# Fitting a nanobody to YoeB

How does a binder grip a surface where oily and charged side chains sit side by side? Covering the hydrocarbon can pay, but a charge stripped of water needs a partner in return. That is the challenge on this largely helical face of YoeB, a putative mRNA interferase from Bacteroidota. All structures and binding effects here are computed rather than measured, and they may be mistaken.

Target sequence: MTYNIFVSPIAENDIIRHKKDGQVKIVKKIDQLFSDIENNPFKGIGKPEQLNWYKLSRDSLEMWSRRIDKKHRLIYEVNRESGMVKILSAYGHYDDK

Starting nanobody: QVQLQESGGGLVQAGGSLRLSCAASGSISSTSTTGWYRQAPGKEREFVATIGRIISAYYADSVKGRFTISRDNAKNTVYLQMNSLKPEDTAVYYCAVNEIVDPETDEEKDYWGQGTQVTVSS

Residues are numbered sequentially along each chain, without an antibody numbering scheme. Every swap is in the nanobody, whose binding loops are CDR1, CDR2 and CDR3. Each trial is built on and compared with the current lead, initially the starting design.

## Trial 1: G52E

Problem: What happens when G52E puts an acid into CDR2?

Solution: Computed binding goes down. G52 only grazes target D31, and the variant has no reliable modelled placement. Glutamate plausibly crowds the spot and repels that aspartate.

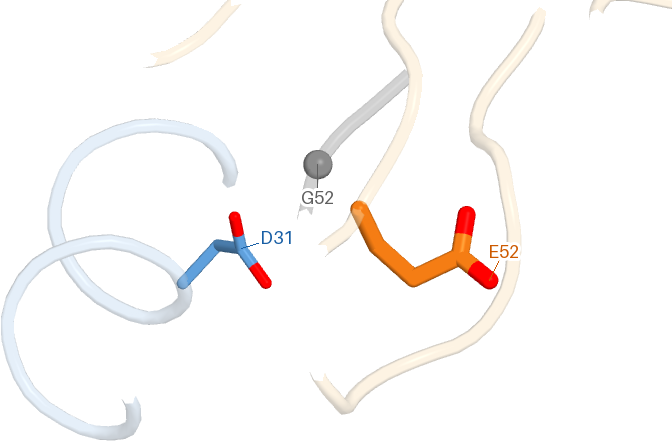
G52E beside target D31, with the old side chain gray, the new one orange and target residues blue. Dashes in these pictures mark polar contacts in a single prediction; only those that persist from model to model count as bonds in the text.

## Trial 2: Y58F

Problem: Y58F removes a hydroxyl from CDR2. Does it matter?

Solution: Predicted binding is about the same, and the lead keeps tyrosine. Y58 hydrogen-bonds to the backbone of target K19 and rests against K19 and V24. Phenylalanine loses the bond, keeps that packing and adds target V27. The hydroxyl appears dispensable, perhaps because nonpolar contact compensates.

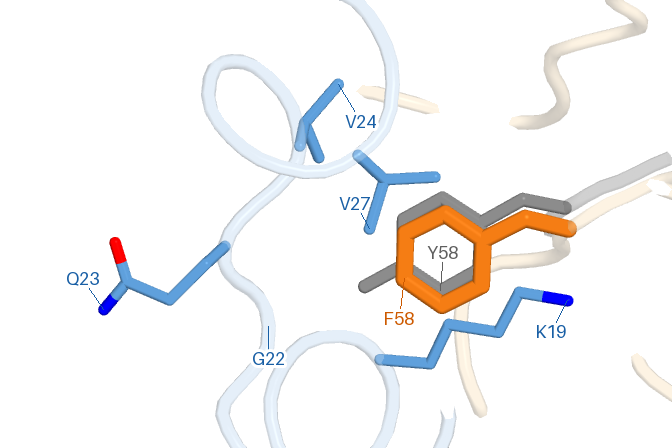
Y58F with target K19, V24 and V27.

## Trial 3: Y58N/I100P

Problem: How does Y58N/I100P, spanning CDR2 and CDR3, fare?

Solution: It is a poorer predicted binder. In the lead, Y58 covers target K19 and V24, while I100 lies against target Q32 and I45. The variant cannot be placed with confidence. Asparagine offers less nonpolar surface and proline constrains the backbone, so either could be responsible.

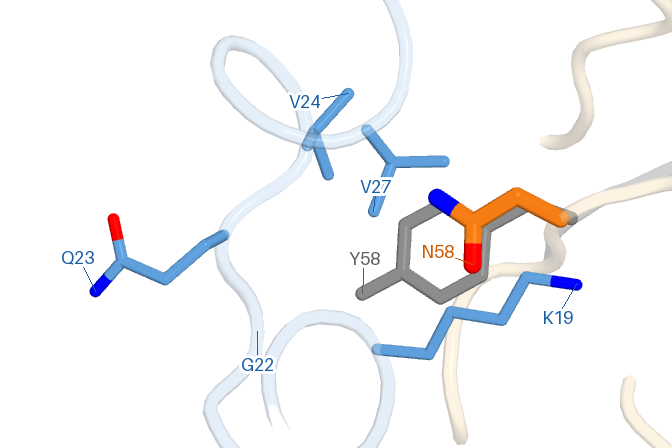
Y58N with target K19, V24 and V27.

## Trial 4: S32D

Problem: What does S32D, a new negative charge in CDR1, do?

Solution: The variant is expected to be a weaker binder. Binder S32 merely brushes target Q32, and with aspartate the model finds no dependable arrangement. So faint an original contact leaves the loss unexplained.

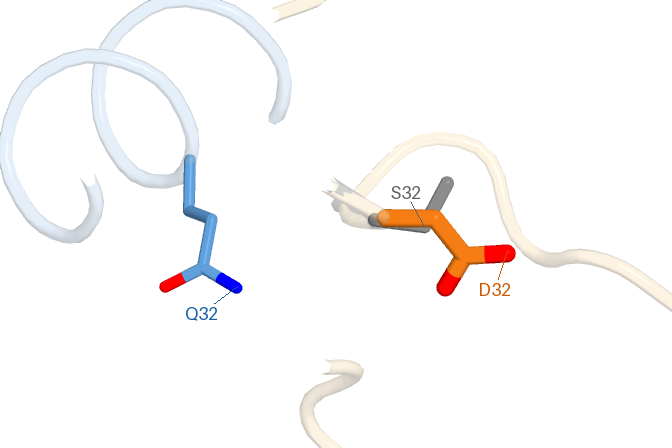
S32D beside target Q32.

## Trial 5: I54F/A57P

Problem: I54F/A57P adds an aromatic ring and a proline to CDR2. What follows?

Solution: Computed binding goes up, and this becomes the current lead. Like I54, F54 makes a backbone hydrogen bond to target D31 and contacts target F34 and E38, but it also reaches target I5 and S35. P57 grazes target K19, where alanine had no lasting contact.

Nearby, binder R53 gains a salt bridge to target E38, and binder I55 trades target F34 for I15 and V27. The ring may fill the surface better, or proline may steady the loop; their shares cannot be separated.

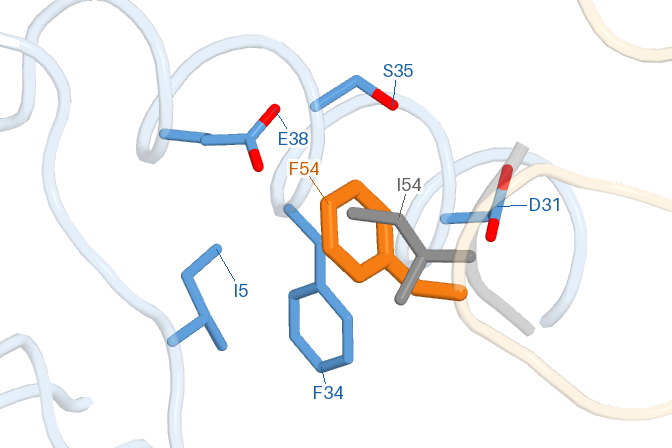
I54F with target I5, D31, F34, S35 and E38.

## Trial 6: N98P

Problem: How does CDR3 respond to N98P?

Solution: Computed binding falls. Proline still touches target K28 but loses asparagine's hydrogen bond to target Q32. Binder T31, T33 and I100 also lose contacts with that glutamine, although T33 gains a hydrogen bond to target D31. N98 seems to help organize the interface around target Q32.

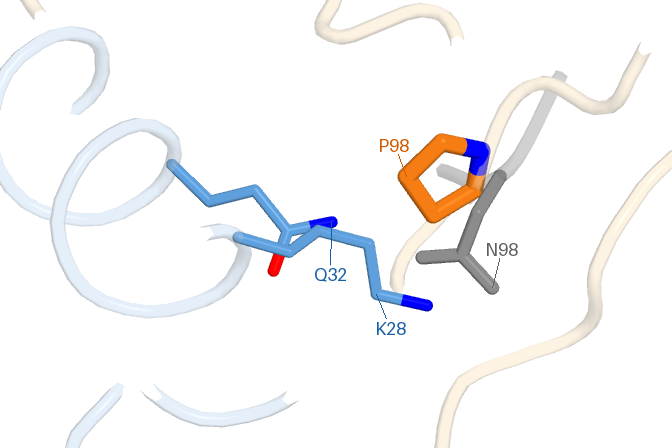
N98P with target K28 and Q32.

## Trial 7: F54L/Y58R

Problem: What comes of replacing two CDR2 rings through F54L/Y58R?

Solution: The result is a far poorer predicted binder, with no trustworthy model of the complex. Leucine offers less surface to the patch around target F34 that F54 covers. Arginine brings positive charge to where Y58 meets target K19 and V24. Either could hurt, and this trial cannot divide the blame.

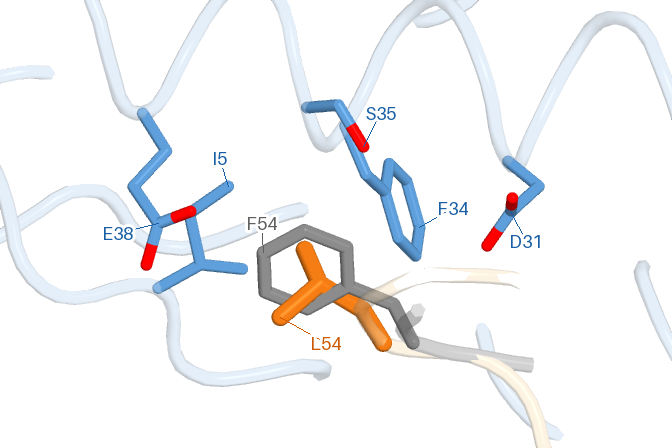
F54L with target I5, D31, F34, S35 and E38.

## Trial 8: D106W

Problem: D106W exchanges a CDR3 acid for a large aromatic. How does it compare?

Solution: It is expected to be a weaker binder. D106 forms a salt bridge with target K29 and a hydrogen bond to the backbone of target G46. Tryptophan gives up both and spreads over target K29, L33, I45, G46, R67 and I68. Binder E104 also loses a backbone hydrogen bond to target K47. Broader contact apparently cannot replace well-matched polar partners.

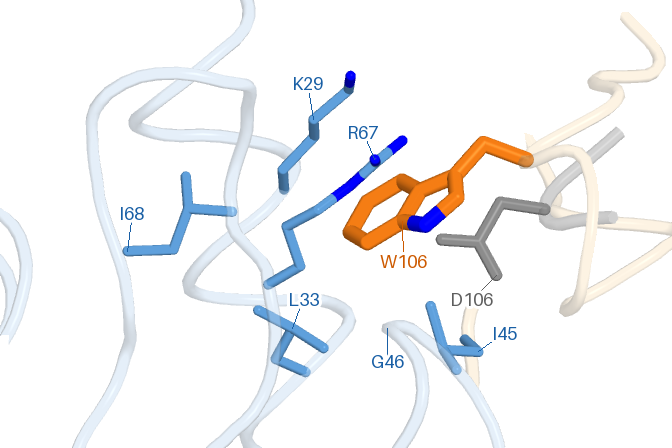
D106W with target K29, L33, I45, G46, R67 and I68.

## Trial 9: T31G/I55G

Problem: What if T31G/I55G strips a side chain from both CDR1 and CDR2?

Solution: Computed binding goes down. Binder G31 retains the backbone hydrogen bond to target Q32 but loses threonine's contact with target D36. G55 loses all of isoleucine's packing against target I15, V27, I30 and D31, along with the backbone bond to D31. Binder T50 and Y58 pick up some contact. The vacated hydrophobic patch is a likely cost, though neither swap is isolated.

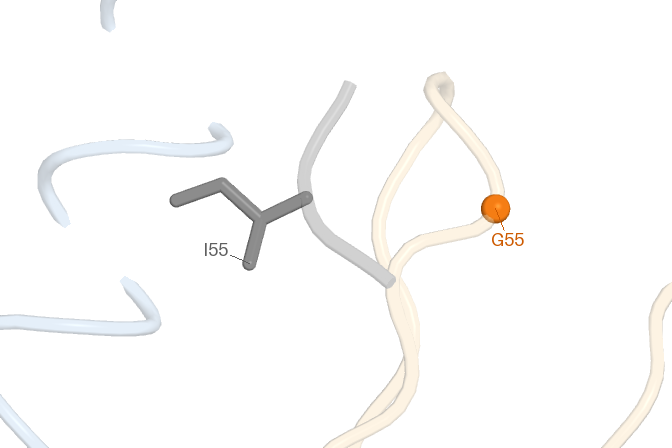
I55G, with the old binder laid onto the new pose and no target residue near enough to draw.

## Trial 10: T33V

Problem: T33V turns a CDR1 hydroxyl into a methyl group. What is the effect?

Solution: The variant is a better predicted binder and becomes the current lead. Both residues sit against target K28 and Q32, so no new partner explains the gain. Valine has nearly threonine's shape, and may suit the hydrocarbon stems of those side chains without the cost of removing water from a hydroxyl.

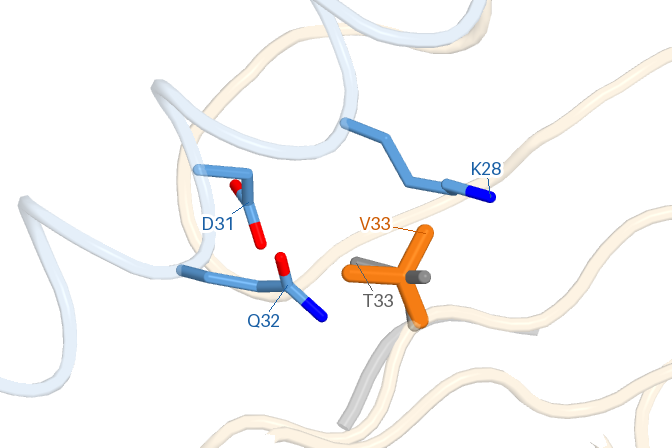
T33V with target K28, D31 and Q32.

## Trial 11: N98W

Problem: What does the added bulk of N98W do in CDR3?

Solution: Computed binding drops sharply. Tryptophan keeps contact with target K28 but loses both backbone and side-chain hydrogen bonds to target Q32. Binder E108 gains a salt bridge to K28 and a hydrogen bond to Q32, without rescuing the design. As with proline, the loss suggests that asparagine's bonding to the glutamine matters.

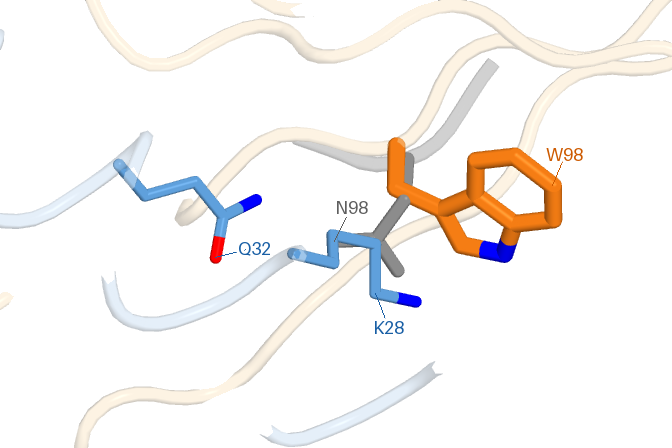
N98W with target K28 and Q32.

## Trial 12: S56Y

Problem: S56Y places a CDR2 hydroxyl on a much larger side chain. How does it fare?

Solution: It is expected to be a much weaker binder. S56 hydrogen-bonds to target K19 through both backbone and side chain, whereas tyrosine hardly reaches that lysine. Binder E108 gains a salt bridge to target K28, but the ring is probably too bulky to preserve the close approach to K19.

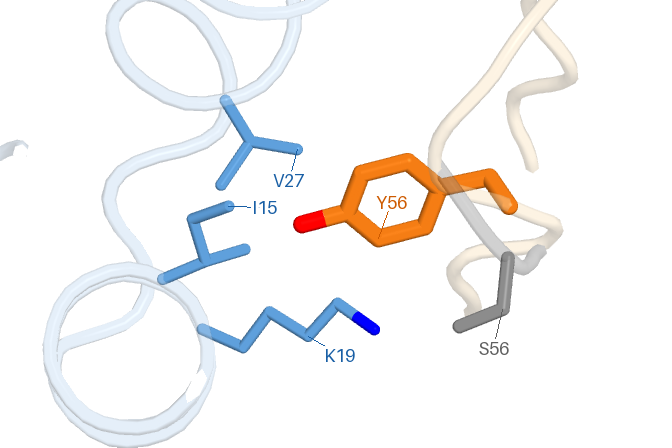
S56Y with target I15, K19 and V27.

## Trial 13: S30I

Problem: What happens when S30I makes CDR1 more hydrophobic?

Solution: This is a poorer predicted binder. Binder S30 makes a backbone hydrogen bond to target S35, while isoleucine holds no persistent contact. The branched side chain may shift the loop away without finding anything to rest on.

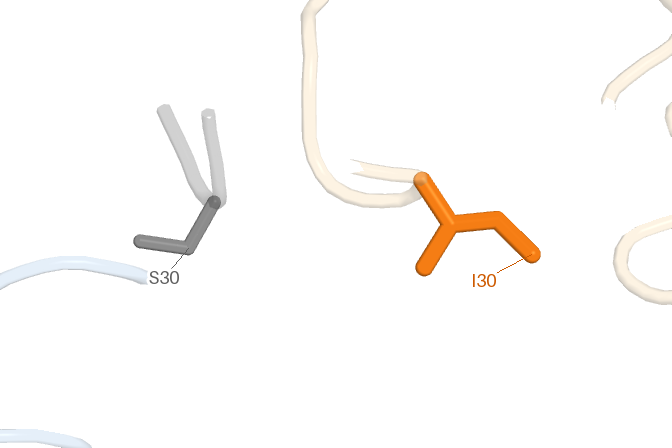
S30I, with the old binder laid onto the new pose and no target residue near enough to draw.

## Trial 14: V33T/F54W

Problem: V33T/F54W restores threonine in CDR1 and enlarges a CDR2 ring. What results?

Solution: Computed binding goes down. Binder T33 keeps valine's contact with target Q32 but loses target K28. W54 retains phenylalanine's partners and adds a hydrogen bond to target S35, while binder T31 gains contact with target D36. Undoing the favorable swap of trial 10 could account for the decline, so tryptophan's own effect is uncertain.

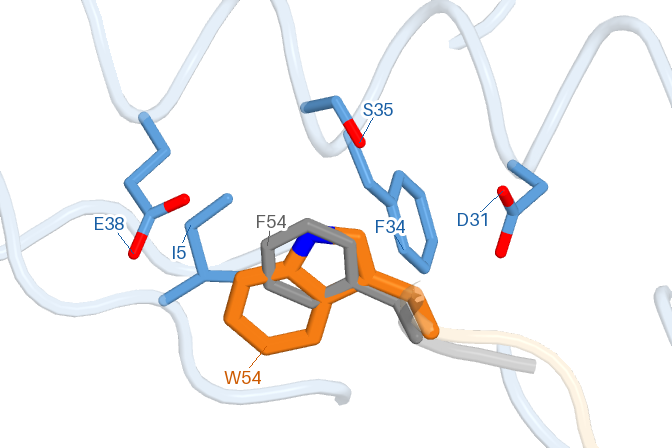
F54W with target I5, D31, F34, S35 and E38.

## Trial 15: Y58R

Problem: What does Y58R do on its own in CDR2?

Solution: It gives a far poorer predicted binder. Arginine keeps contact with target V24 but loses tyrosine's packing and hydrogen bond at target K19. Binder S56 loses its backbone bond to that lysine, and framework F47 leaves target V24, despite new CDR3 contacts with target K28 and K29. Repulsion from K19 is a plausible cause. This swap may also be enough to explain trial 7.

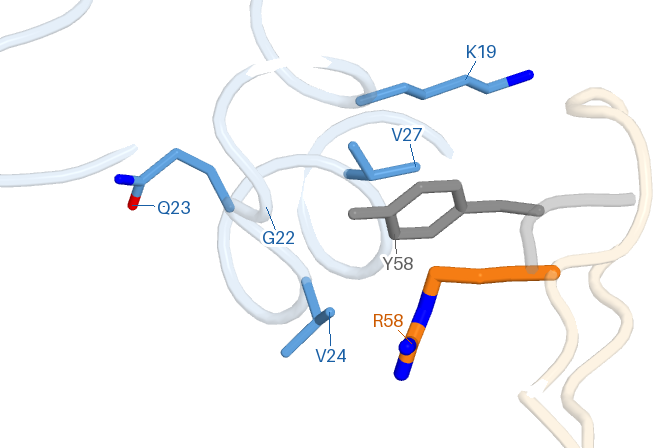
Y58R with target K19, V24 and V27.

## Trial 16: Y58D/I100M

Problem: How does Y58D/I100M, an acid in CDR2 and a methionine in CDR3, compare?

Solution: The pair is expected to be a weaker binder. D58 loses tyrosine's contacts with target K19 and only skims target V24 and V27. M100 meets target Q32 and I45, just as isoleucine does. Elsewhere, binder N98 and E108 gain bonds to target K28, and binder D106 leaves target I45. Lost packing at position 58 is the likelier cause, though methionine may contribute.

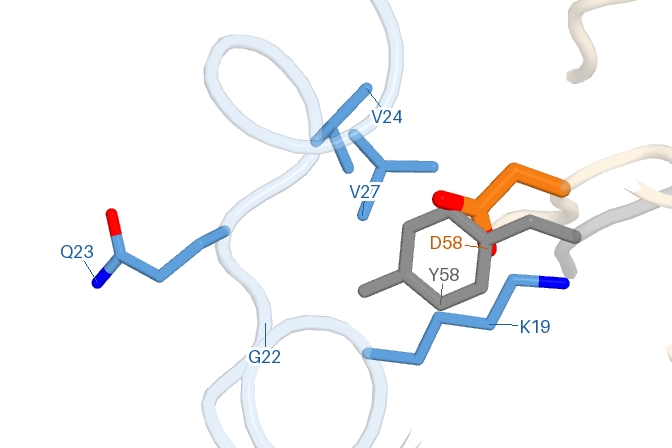
Y58D with target K19, V24 and V27.

## Trial 17: P103K/E104A

Problem: P103K/E104A adds a positive charge to CDR3 and removes a negative one. What follows?

Solution: Computed binding rises, and both swaps enter the current lead. K103 preserves proline's contacts with target G44 and I45 and reaches target D36 to form a salt bridge. E104 only grazes target K47 in the preceding lead, and alanine makes no steady contact. The new charge pair is an attractive explanation, but neither swap is tested alone.

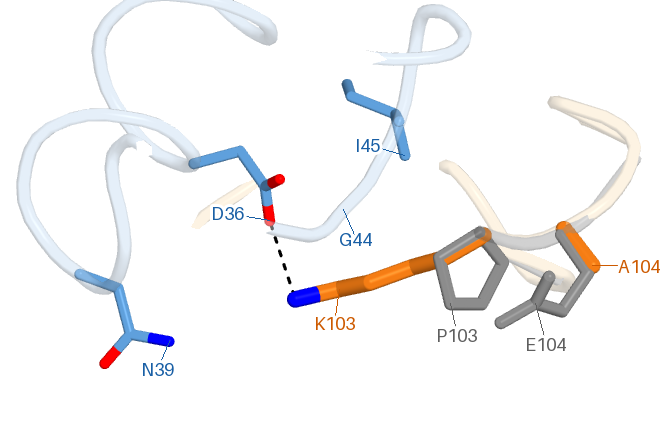
P103K/E104A with target D36, N39, G44 and I45.

## Trial 18: I55V/S56E

Problem: What does I55V/S56E do to this stretch of CDR2?

Solution: Computed binding holds about level, and the swaps are not carried forward. V55 loses target I30 but keeps I15, D31 and F34, including the backbone bond to D31. E56 retains the backbone bond to target K19, loses serine's side-chain bond and forms no salt bridge. The surviving backbone bonds may explain the tolerance, though opposing effects could also cancel.

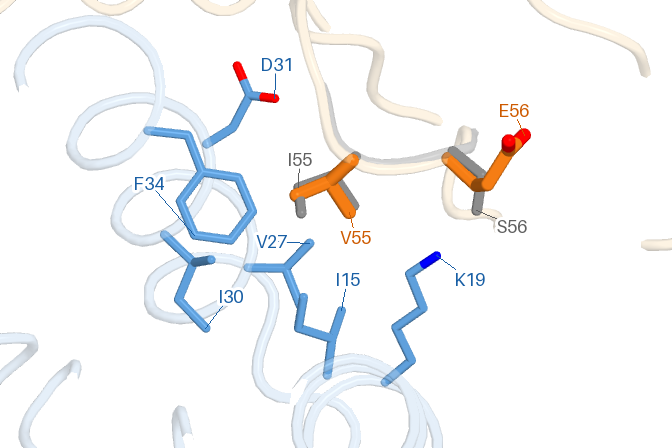
I55V/S56E with target I15, K19, V27, I30, D31 and F34.

## Trial 19: Y58V

Problem: Y58V replaces a CDR2 ring with a short, branched side chain. How does it fare?

Solution: It is a better predicted binder and becomes the current lead. Valine keeps contact with target K19 and V27 while giving up target V24 and tyrosine's hydrogen bond. Binder P57 now bonds to K19 through the backbone, and binder F54 gains packing against target D31. Binder N98 gains a hydrogen bond to target K28 and loses its backbone bond to target Q32.

A compact nonpolar residue may let the loop settle closer. A preference for nonpolar contact also fits phenylalanine's tolerance and the losses in variants carrying asparagine, aspartate or arginine here.

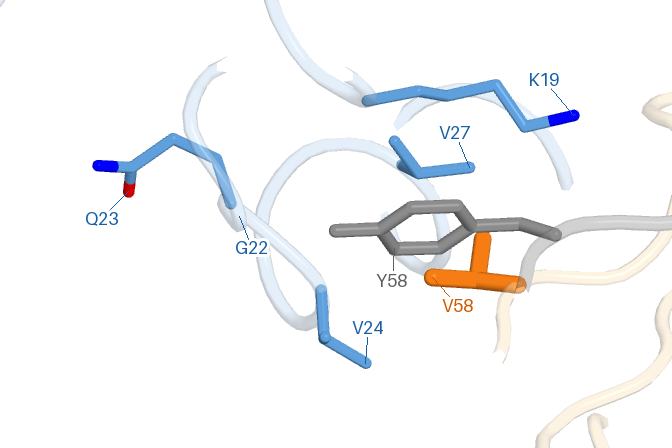
Y58V with target K19, V24 and V27.

## The final design

The best design overall comes from trial 19 and carries T33V/I54F/A57P/Y58V/P103K/E104A. It is a far better predicted binder than the start, with a confidently modelled interface.

Final nanobody: QVQLQESGGGLVQAGGSLRLSCAASGSISSTSVTGWYRQAPGKEREFVATIGRFISPVYADSVKGRFTISRDNAKNTVYLQMNSLKPEDTAVYYCAVNEIVDKATDEEKDYWGQGTQVTVSS

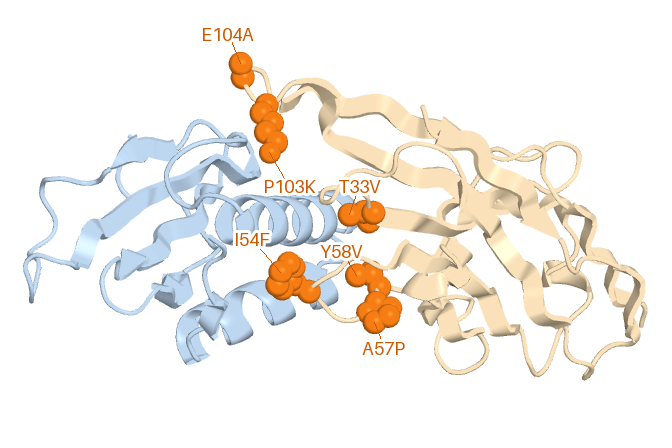
The final complex, with the target pale blue, the binder pale orange and side chains that differ from the start as orange spheres.

## What this target wants

The predictions favor nonpolar side chains of suitable size against the target's helices. In CDR2, F54 covers target I5 and F34, I55 meets target I15, V27 and I30, and V58 rests on target K19 and V27. Phenylalanine at 54 is supported only together with P57. In CDR1, valine is favored over threonine at 33, against target K28 and Q32.

They also favor keeping specific polar partners: binder N98 for target Q32, D106 for target K29, and the backbone bonds from binder 30 to target S35, 54 and 55 to target D31, and 56 to target K19. Binder R53 and K103 pair with target E38 and D36, although neither contribution is isolated.

The predictions argue against acids at binder positions 32 and 52, isoleucine at 30, tyrosine at 56, charge at 58 (especially arginine), proline or tryptophan at 98, and tryptophan at 106. Extra bulk is disfavored where it displaces a well-placed hydrogen bond or salt bridge.